# Reading a Nanobody Interface on a TetR-Family Regulator

## The target and its site

The target is a putative TetR-family regulatory protein from Actinomycetes, and the sequence here may be one domain of it. TetR-family proteins are typically transcription regulators that bind DNA.

Target: MPRDSARTKQLLLEAAHAEFAEHGIAGARVDRIAAAAGCNKERIYGHFGNKEALFSAVLANAMLGLADTVKPGESSAADLVGRVFDYHRADPSLLRLLMFEALYYGDTLADSNVHRRDWYTQVKAALVERTGLPEQEIGRTLLTLVGLGAWPVAMPQLVRLFLGDTADPDATMAGLRDFLAAFADRAADLP

The binder is a nanobody, a single antibody domain that reaches its target mainly through three loops, CDR1, CDR2 and CDR3. Residues are numbered sequentially along each chain, not by an antibody scheme.

Starting nanobody: QVQLQESGGGLVQAGGSLRLSCAASGNIFTSFLLGWYRQAPGKEREFVAGIDFFGDIDYADSVKGRFTISRDNAKNTVYLQMNSLKPEDTAVYYCAVQKPRGPRPGNYKYYWGQGTQVTVSS

The two are predicted to dock like this:
């Protein structure tokens, strides 16, 4: 049967996602990824180059669902915050990858993030065109709204410390979601 | 949710060309795979061509060199240029997008168009 290189790439991304989400960039082992994907290391390097480029590809893929959730011009600040919250609440593995990226790279963004850079550039440009607002103002706003939605899922210990233990954690998180969404709308109304 | 609508099908003589278009109501830029599939009467739906998120393109062996997939993100549209058509290419052609259900690869949701008939006569 002819090889399906797209299917092979998907299997490598699946295995790499699991490895990076568990162990981070520094702890990840390419030989474990190869074994899980049913291939050898040479195939991984052939498709992706090196471990860091593979991580960048995994992270870009993990963001596709979140990127689909952000619909510039179609949603209020409240809707955006709520969608970001729900996305991370359902599966926090993207947050794990982002936190490992930050720990590994500090304040540097690796050059291999071409696809992520392209997406953020396109989103900002579309919003500049639609709103007439300066690009940097749009960037600050999006960063803030995304952060607001992600924060409680990223920091569950702080949620427990501020809101206390509860018999109904899902209700607690739903209430927090609604609070953050309403907060975002009030903030967006401020000049 | 993505709604897809194909156009550009029809009847063409062998050796001829057609260009299929797939207009989307949702953002196709955030899809893992954009693709064309086809189904001849009595057969299974089969892959024809696809563009993945990274820009890599793949074709079924039976159409390589004759078909070209492309996309226009600004128009939210996917194209399939079909040249040197053969009677064996006769099928209903479907546009599809593959969306992730979350951050993990491999658990994708497919959205399908209605299909457009392509008939290649001898």
């Amino acid at each position: 049967m002819p090889r399906d290189s797209a299917r092979t790439k998907q299997l490598l991304l699946e295995a790499a996602h699991a490895e990076f989400a568990e162990h981070g960039i520094a702890g990840a082992r390419v030989d474990r990824i190869a074994a899980a994907a049913g291939c050898n290391k040479e195939r991984i390097y052939g498709h992706f180059g090196n471990k860091e480029a593979l991580f960048s590809a995994v992270l870009a893929n993990a963001m596709l669902g979140l990127a689909d959730t952000v619909k510039p011009g179609e949603s209020s600040a409240a809707d955006l915050v709520g969608r970001v919250f729900d996305y991370h609440r359902a599966d926090p593995s993207l947050l794990r990858l982002l936190m490992f990226e930050a720990l590994y790279y500090g304040d540097t963004l690796a050059d291999s993030n071409v696809h992520r850079r392209d997406w953020y550039t396109q989103v900002k440009a579309a919003l500049v065109e639609r709103t007439g607002l300066p690009e940097q103002e749009i960037g600050r706003t999006l960063l803030t709204l995304v952060g607001l939605g992600a924060w409680p899922v990223a920091m569950p210990q702080l949620v427990r410390l501020f809101l206390g233990d509860t018999a109904d954690p899902d209700a607690t998180m739903a209430g927090l979601r609604d609070f953050l969404a309403a907060f975002a709308d009030r903030a967006a109304d401020l000049p | 949710q993505v709604q897809l609508q194909e156009s550009g099908g029809g009847l063409v003589q062998a050796g001829g060309s057609l260009r299929l278009s797939c207009a989307a109501s949702g953002n196709i830029f955030t899809s893992f795979l954009l693709g064309w599939y086809r189904q001849a009467p009595g057969k299974e739906r089969e892959f024809v061509a696809g563009i993945d998120f990274f820009g890599d393109i793949d074709y079924a062996d039976s159409v390589k060199g004759r078909f070209t997939i492309s996309r226009d993100n600004a128009k939210n549209t996917v194209y399939l240029q079909m040249n040197s058509l053969k009677p064996e290419d006769t099928a209903v052609y479907y546009c599809a997008v593959q969306k992730p259900r979350g951050p993990r690869p491999g658990n994708y949701k497919y959205y399908w168009g209605q299909g457009t008939q392509v008939t290649v006569s001898s």

The site is mostly helical. It offers a greasy strip (L13, A57, A60, L64), a basic residue at K9, acidic residues at D68 and D91, and a patch around H115 and W119. In the starting pose, CDR1 lies near L64, D68 and W119, CDR2 covers K9 and the greasy strip, and CDR3 runs from D68 past Y87 and D91 to H17 and Q10.

No binding has been measured: a structure prediction model supplies both the poses and the effects described below. The template is the design each change is made to, and it is replaced only when a variant scores above it.

## The CDR3 loop and the D68 edge

Problem: What do G102R + Y108H, both in CDR3, do to the starting template?

Solution: The variant scores below the template, which stays as it is. G102 only grazes the target's Y87, while R102 lies against T69 and Y87. H108 keeps Y108's contact with Q10 and adds a hydrogen bond to it. Nearby, P103 loses Y87, and R104 loses its packing on H17 and D91. The bulky arginine may disturb its neighbors, but the two changes can't be separated.

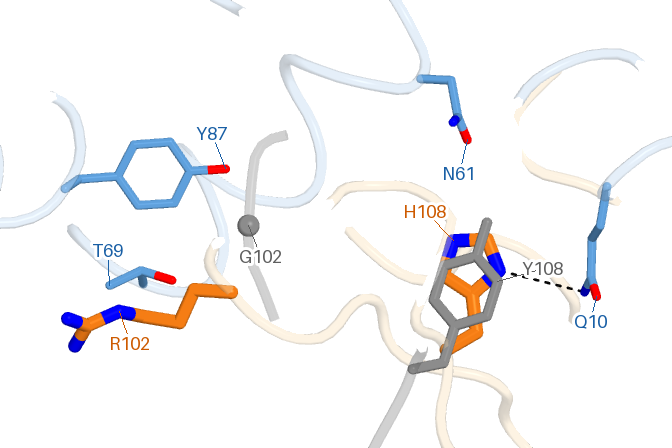
Close-up of G102R + Y108H, with the old side chains gray, the new ones orange and target residues Q10, N61, T69 and Y87 blue. Here and below, any dashes link polar atoms that lie close in one sampled model; a bond that most other predictions lack is treated as absent in the text.

Problem: How does the template respond to T30L in CDR1?

Solution: T30L is predicted to impair binding, so T30 stays. T30 sits against A67 and D68 on the target and hydrogen-bonds to D68. L30 turns to L64 and W119 instead, and P103 loses A62. The likely reason is polarity: leucine's side chain has nothing to offer a charged aspartate.

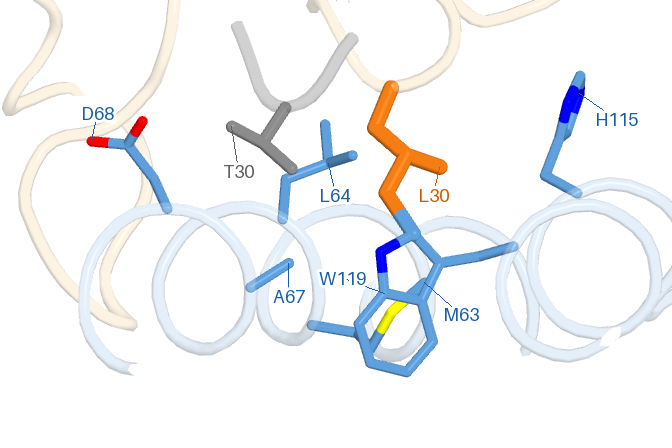
Close-up of T30L with target residues M63, L64, A67, D68, H115 and W119.

## The CDR2 center and the CDR1 rim

Problem: What follows from F53L, in the middle of CDR2?

Solution: This change is favored by the calculation, and L53 joins the template. F53 packs against the target's A60, L64 and H115. L53 keeps all three, adds N61, and makes a hydrogen bond to H115 through its own backbone. F54 gains F48 but loses K9 and H115, while Y37 and Y110 pick up contacts with M1. Perhaps the smaller greasy side chain simply fits this surface better.

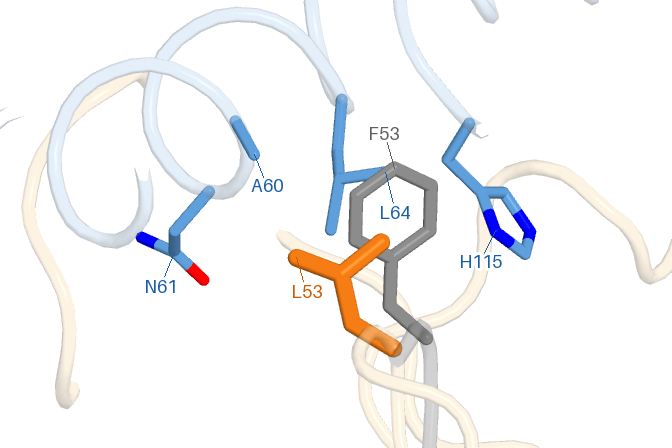
Close-up of F53L with target residues A60, N61, L64 and H115.

Problem: With L53 in place, what does T30S do in CDR1?

Solution: Predicted affinity hardly moves, and the template keeps T30. S30 has only light contact with L64, A67, D68 and W119, without threonine's hydrogen bond to D68. L53's backbone bond to H115 and P105's contact with L13 also go. These losses alone would suggest a worse result, so the contacts don't explain the tie. Serine is, however, still small and polar.

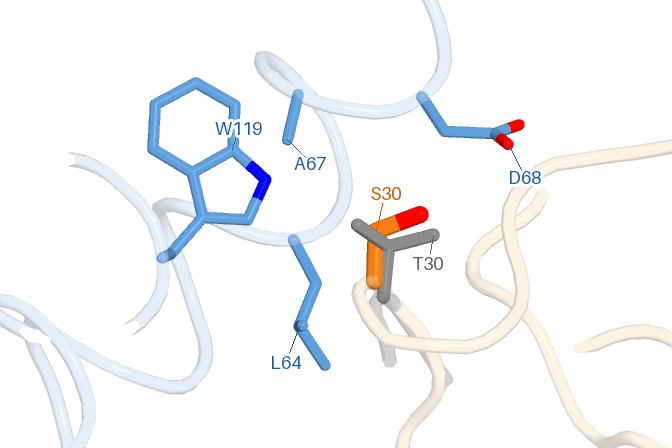
Close-up of T30S with target residues L64, A67, D68 and W119.

Problem: What does adding a hydroxyl to the ring at position 54 of CDR2, as F54Y, change?

Solution: The variant scores level with the template, which keeps F54. The phenylalanine packs on the target's L13, F48 and A57. Y54 holds L13 and A57, gives up F48, and reaches K9 and H115. Its side chain hydrogen-bonds to the backbone of A57, and its own backbone bonds to H115, while L53 loses its backbone bond to H115. Gains and losses may roughly cancel.

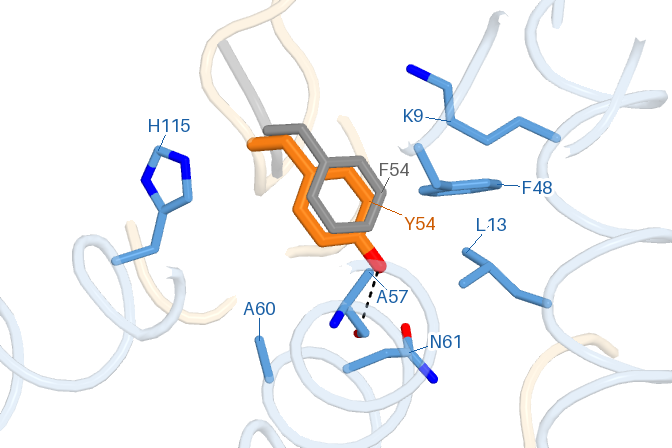
Close-up of F54Y with target residues K9, L13, F48, A57, A60, N61 and H115.

Problem: What is the effect of D52Q, at the start of CDR2?

Solution: D52Q is strongly disfavored by the calculation, and D52 stays. D52 forms a salt bridge with the target's K9, whereas Q52 rests on A6. L53 gains a backbone hydrogen bond to K9 and F54 gains A60, but F32 loses L13, and L53 loses A60 and its backbone bond to H115. The probable cause is charge: neutral glutamine can't form a salt bridge with lysine.

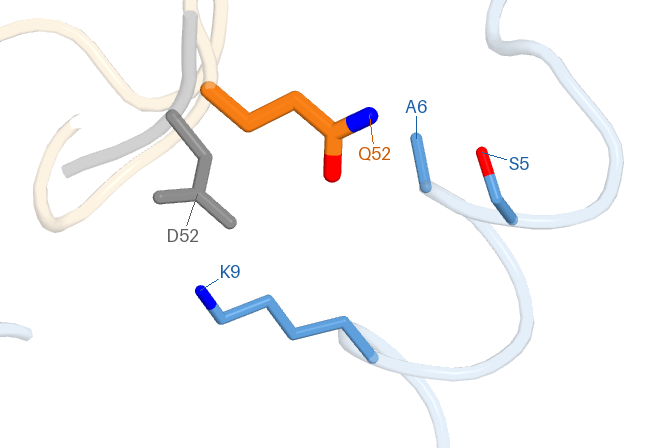
Close-up of D52Q with target residues S5, A6 and K9.

Problem: What happens when N27G removes a side chain at the start of CDR1?

Solution: The calculation finds no real difference, and N27 is kept. N27 makes only slight contact with the target's D68, and G27 has no steady contact at all. T30 shifts from D68 to W119, losing its hydrogen bond, and P105 loses L13. Since N27 contributes so little here, its removal may simply matter little.

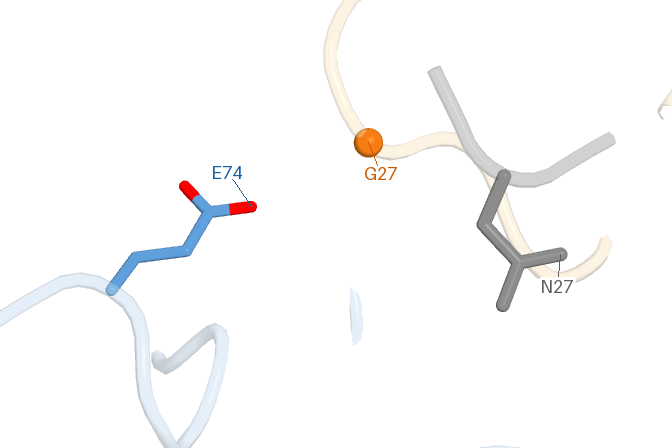
Close-up of N27G, with the old binder laid onto the new pose and target residue E74 drawn.

## The H115 patch and its surroundings

Problem: What do F29L in CDR1 and G55D in CDR2 do when made together?

Solution: F29L + G55D is predicted to improve binding, and both changes enter the template. F29 packs on the target's H115 and D118; L29 keeps both and adds W119 and Q122. G55 has no steady contact, while D55 packs on H115 and hydrogen-bonds to it. N27 gains a hydrogen bond to Q122 and F32 gains N61, though L53 loses its backbone bond to H115. A polar partner for H115 plausibly helps, but the pair is tested only together, so neither change can claim the gain.

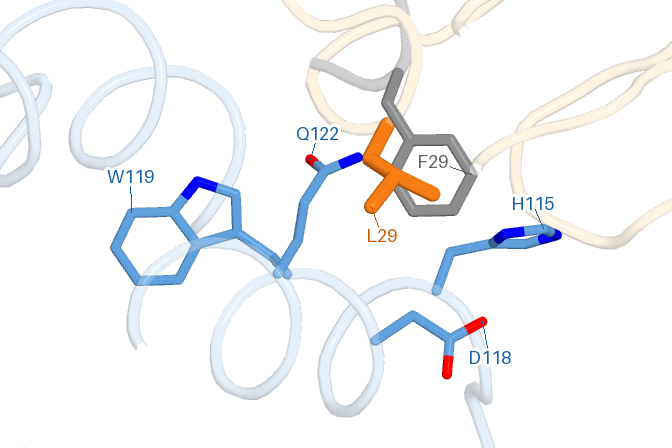
Close-up of F29L with target residues H115, D118, W119 and Q122.

Problem: How does the template take F54V in CDR2 + Y108N in CDR3?

Solution: Predicted affinity falls sharply, and the template is unchanged. F54 packs on L13, F48 and A57 of the target; V54 keeps only A57. Y108 packs on Q10 and hydrogen-bonds to N61, while N108 just brushes Q10. Both changes swap an aromatic ring for something smaller, and the lost packing probably hurts. How the damage divides between them is unknown.

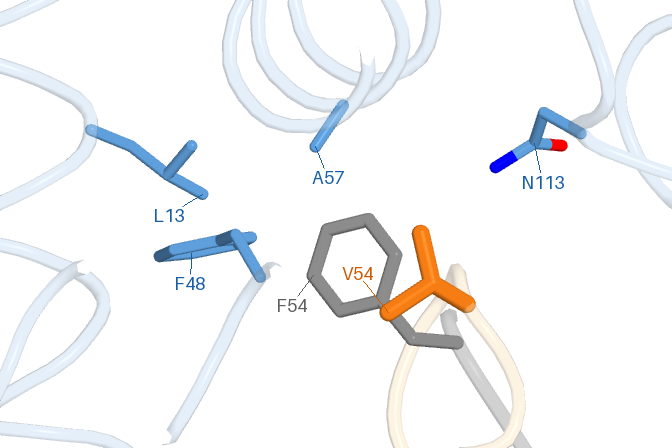
Close-up of F54V with target residues L13, F48, A57 and N113.

Problem: Does T30S act differently now that L29 and D55 are in the template?

Solution: It is again computed to be neutral, and T30 remains. This time S30 reproduces threonine's contacts, packing on A67 and D68 and hydrogen-bonding to D68. The one loss is N27's hydrogen bond to Q122. Serine and threonine are both small and carry a hydroxyl, which fits the tie.

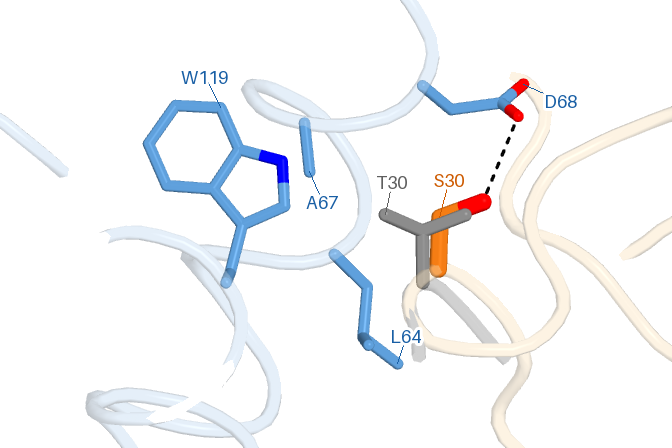
Close-up of T30S in the updated template, with target residues L64, A67, D68 and W119.

Problem: What does Y59H do at the far end of CDR2?

Solution: The variant neither gains nor loses noticeably in the calculation, and Y59 stays. Tyrosine and histidine alike only skim the target's R3, and Y37 loses its packing on M1. With so little contact on either side of the change, a small effect is unsurprising.

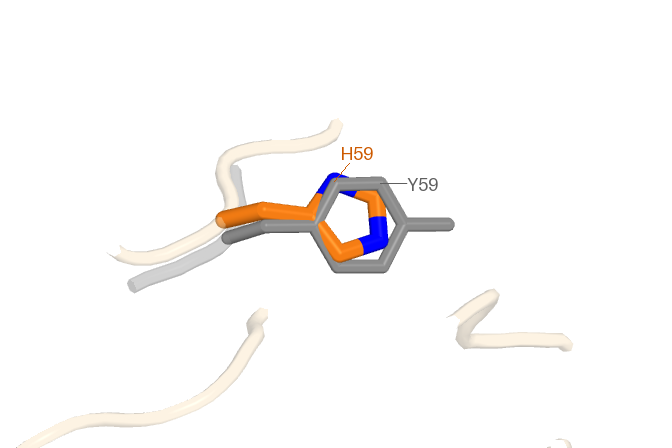
Close-up of Y59H, where no target residue is close enough to be drawn.

## The CDR3 tip and the charged anchors

Problem: What comes of R101S, in CDR3?

Solution: R101S scores above the template, and S101 is carried forward. Neither R101 nor S101 has a steady contact with the target, and the one listed difference is a loss, R104's salt bridge with D91. The contacts therefore don't explain the gain.

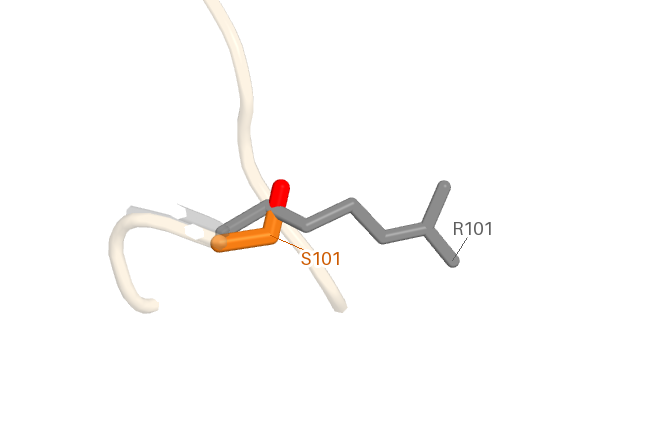
Close-up of R101S, where no target residue is close enough to be drawn.

Problem: What do S31P in CDR1 + K99H in CDR3 do together?

Solution: The combination is computed to be highly unfavorable, and the template stays. Position 31 touches L64 only lightly in either form. K99 forms a salt bridge with the target's D68, whereas H99 merely packs on L64 and D68. T30 also loses A67 and its hydrogen bond to D68, and L29 loses H115. Histidine is less dependably charged than lysine, which may weaken the pairing, but the proline's share can't be ruled out.

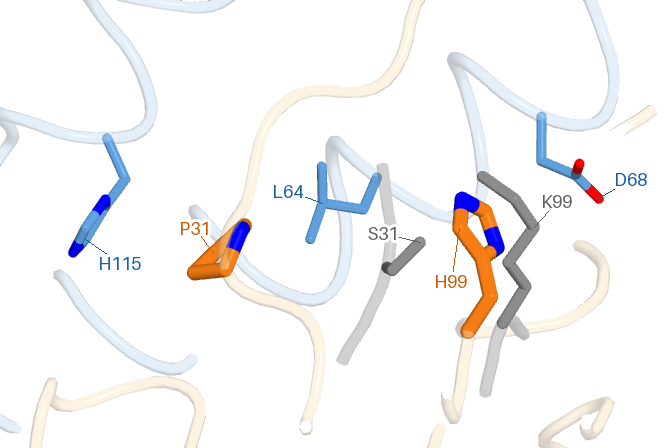
Close-up of K99H + S31P with target residues L64, D68 and H115.

Problem: Does D52Q fare differently in the current template?

Solution: It does not: predicted affinity again drops steeply, and D52 is retained. The salt bridge with K9 gives way to packing on A6, as before. L53 gains a backbone hydrogen bond to K9 and F54 gains A60, while L29 loses H115 and D118, and F32 loses N61. The same inference holds, that K9 needs a negative charge here.

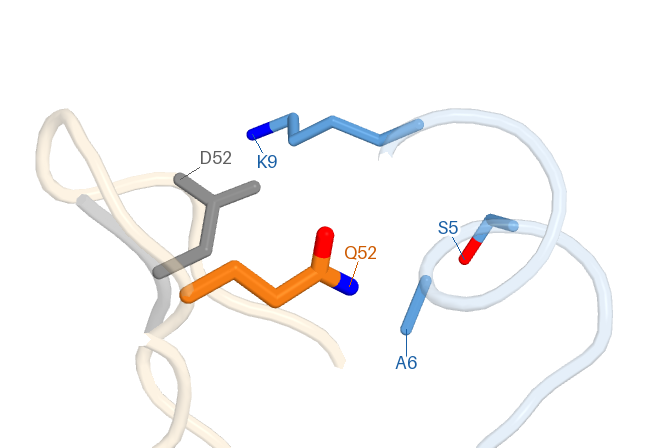
Close-up of D52Q in the current template, with target residues S5, A6 and K9.

Problem: What does T30R, a long basic side chain in CDR1, do beside D68?

Solution: T30R falls far below the template, so T30 stays. R30 packs on the target's A67 and W119 but loses both the packing and the hydrogen bond to D68, despite its opposite charge. L29 loses W119 and Q122. R104 regains a salt bridge with D91 and P105 gains E14, without rescuing the variant. Arginine is probably too large for this spot.

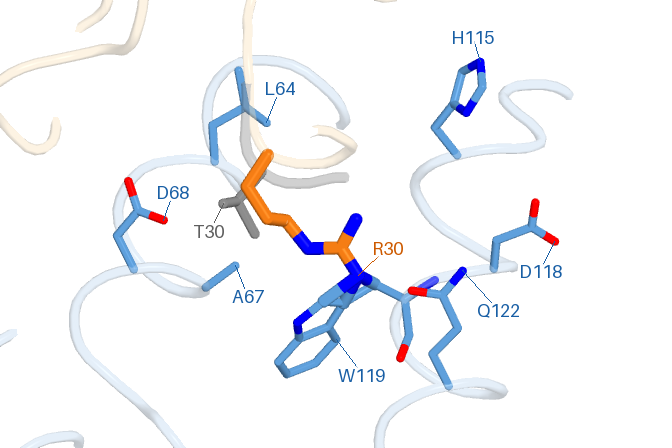
Close-up of T30R with target residues L64, A67, D68, H115, D118, W119 and Q122.

## What this target wants from a binder

The overall best design carries F29L, F53L, G55D and R101S, and is predicted to bind far better than the starting nanobody.

Final nanobody: QVQLQESGGGLVQAGGSLRLSCAASGNILTSFLLGWYRQAPGKEREFVAGIDLFDDIDYADSVKGRFTISRDNAKNTVYLQMNSLKPEDTAVYYCAVQKPSGPRPGNYKYYWGQGTQVTVSS

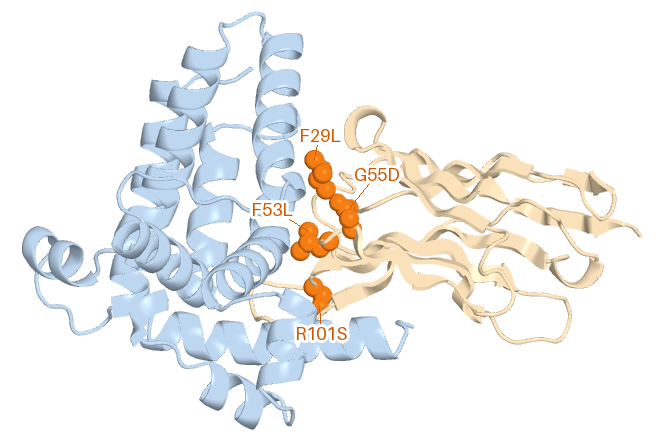
The whole final complex, with the target pale blue, the binder pale orange and the side chains that differ from the start shown as orange spheres.

The predictions favor an acidic side chain at position 52 to pair with K9; glutamine there is costly in both templates tried. Position 53 favors leucine over phenylalanine against A60, N61 and L64. Position 54 suits an aromatic ring, phenylalanine or tyrosine, over L13 and A57; valine appears only in a poor pair. Position 30, beside A67 and D68, wants something small and polar: threonine and serine tie, while leucine and arginine lose.

Other lessons are less certain because changes came together. L29 and D55 serve the H115 patch as a pair. K99 matches D68 in charge, and Y108 reaches Q10 and N61, but their replacements were tested only alongside other changes. Serine at 101 is favored for reasons the contacts don't show, and positions 27 and 59 tolerate the changes tried. What to avoid, on these predictions, is neutralizing the partner of K9, or placing greasy or bulky side chains at position 30.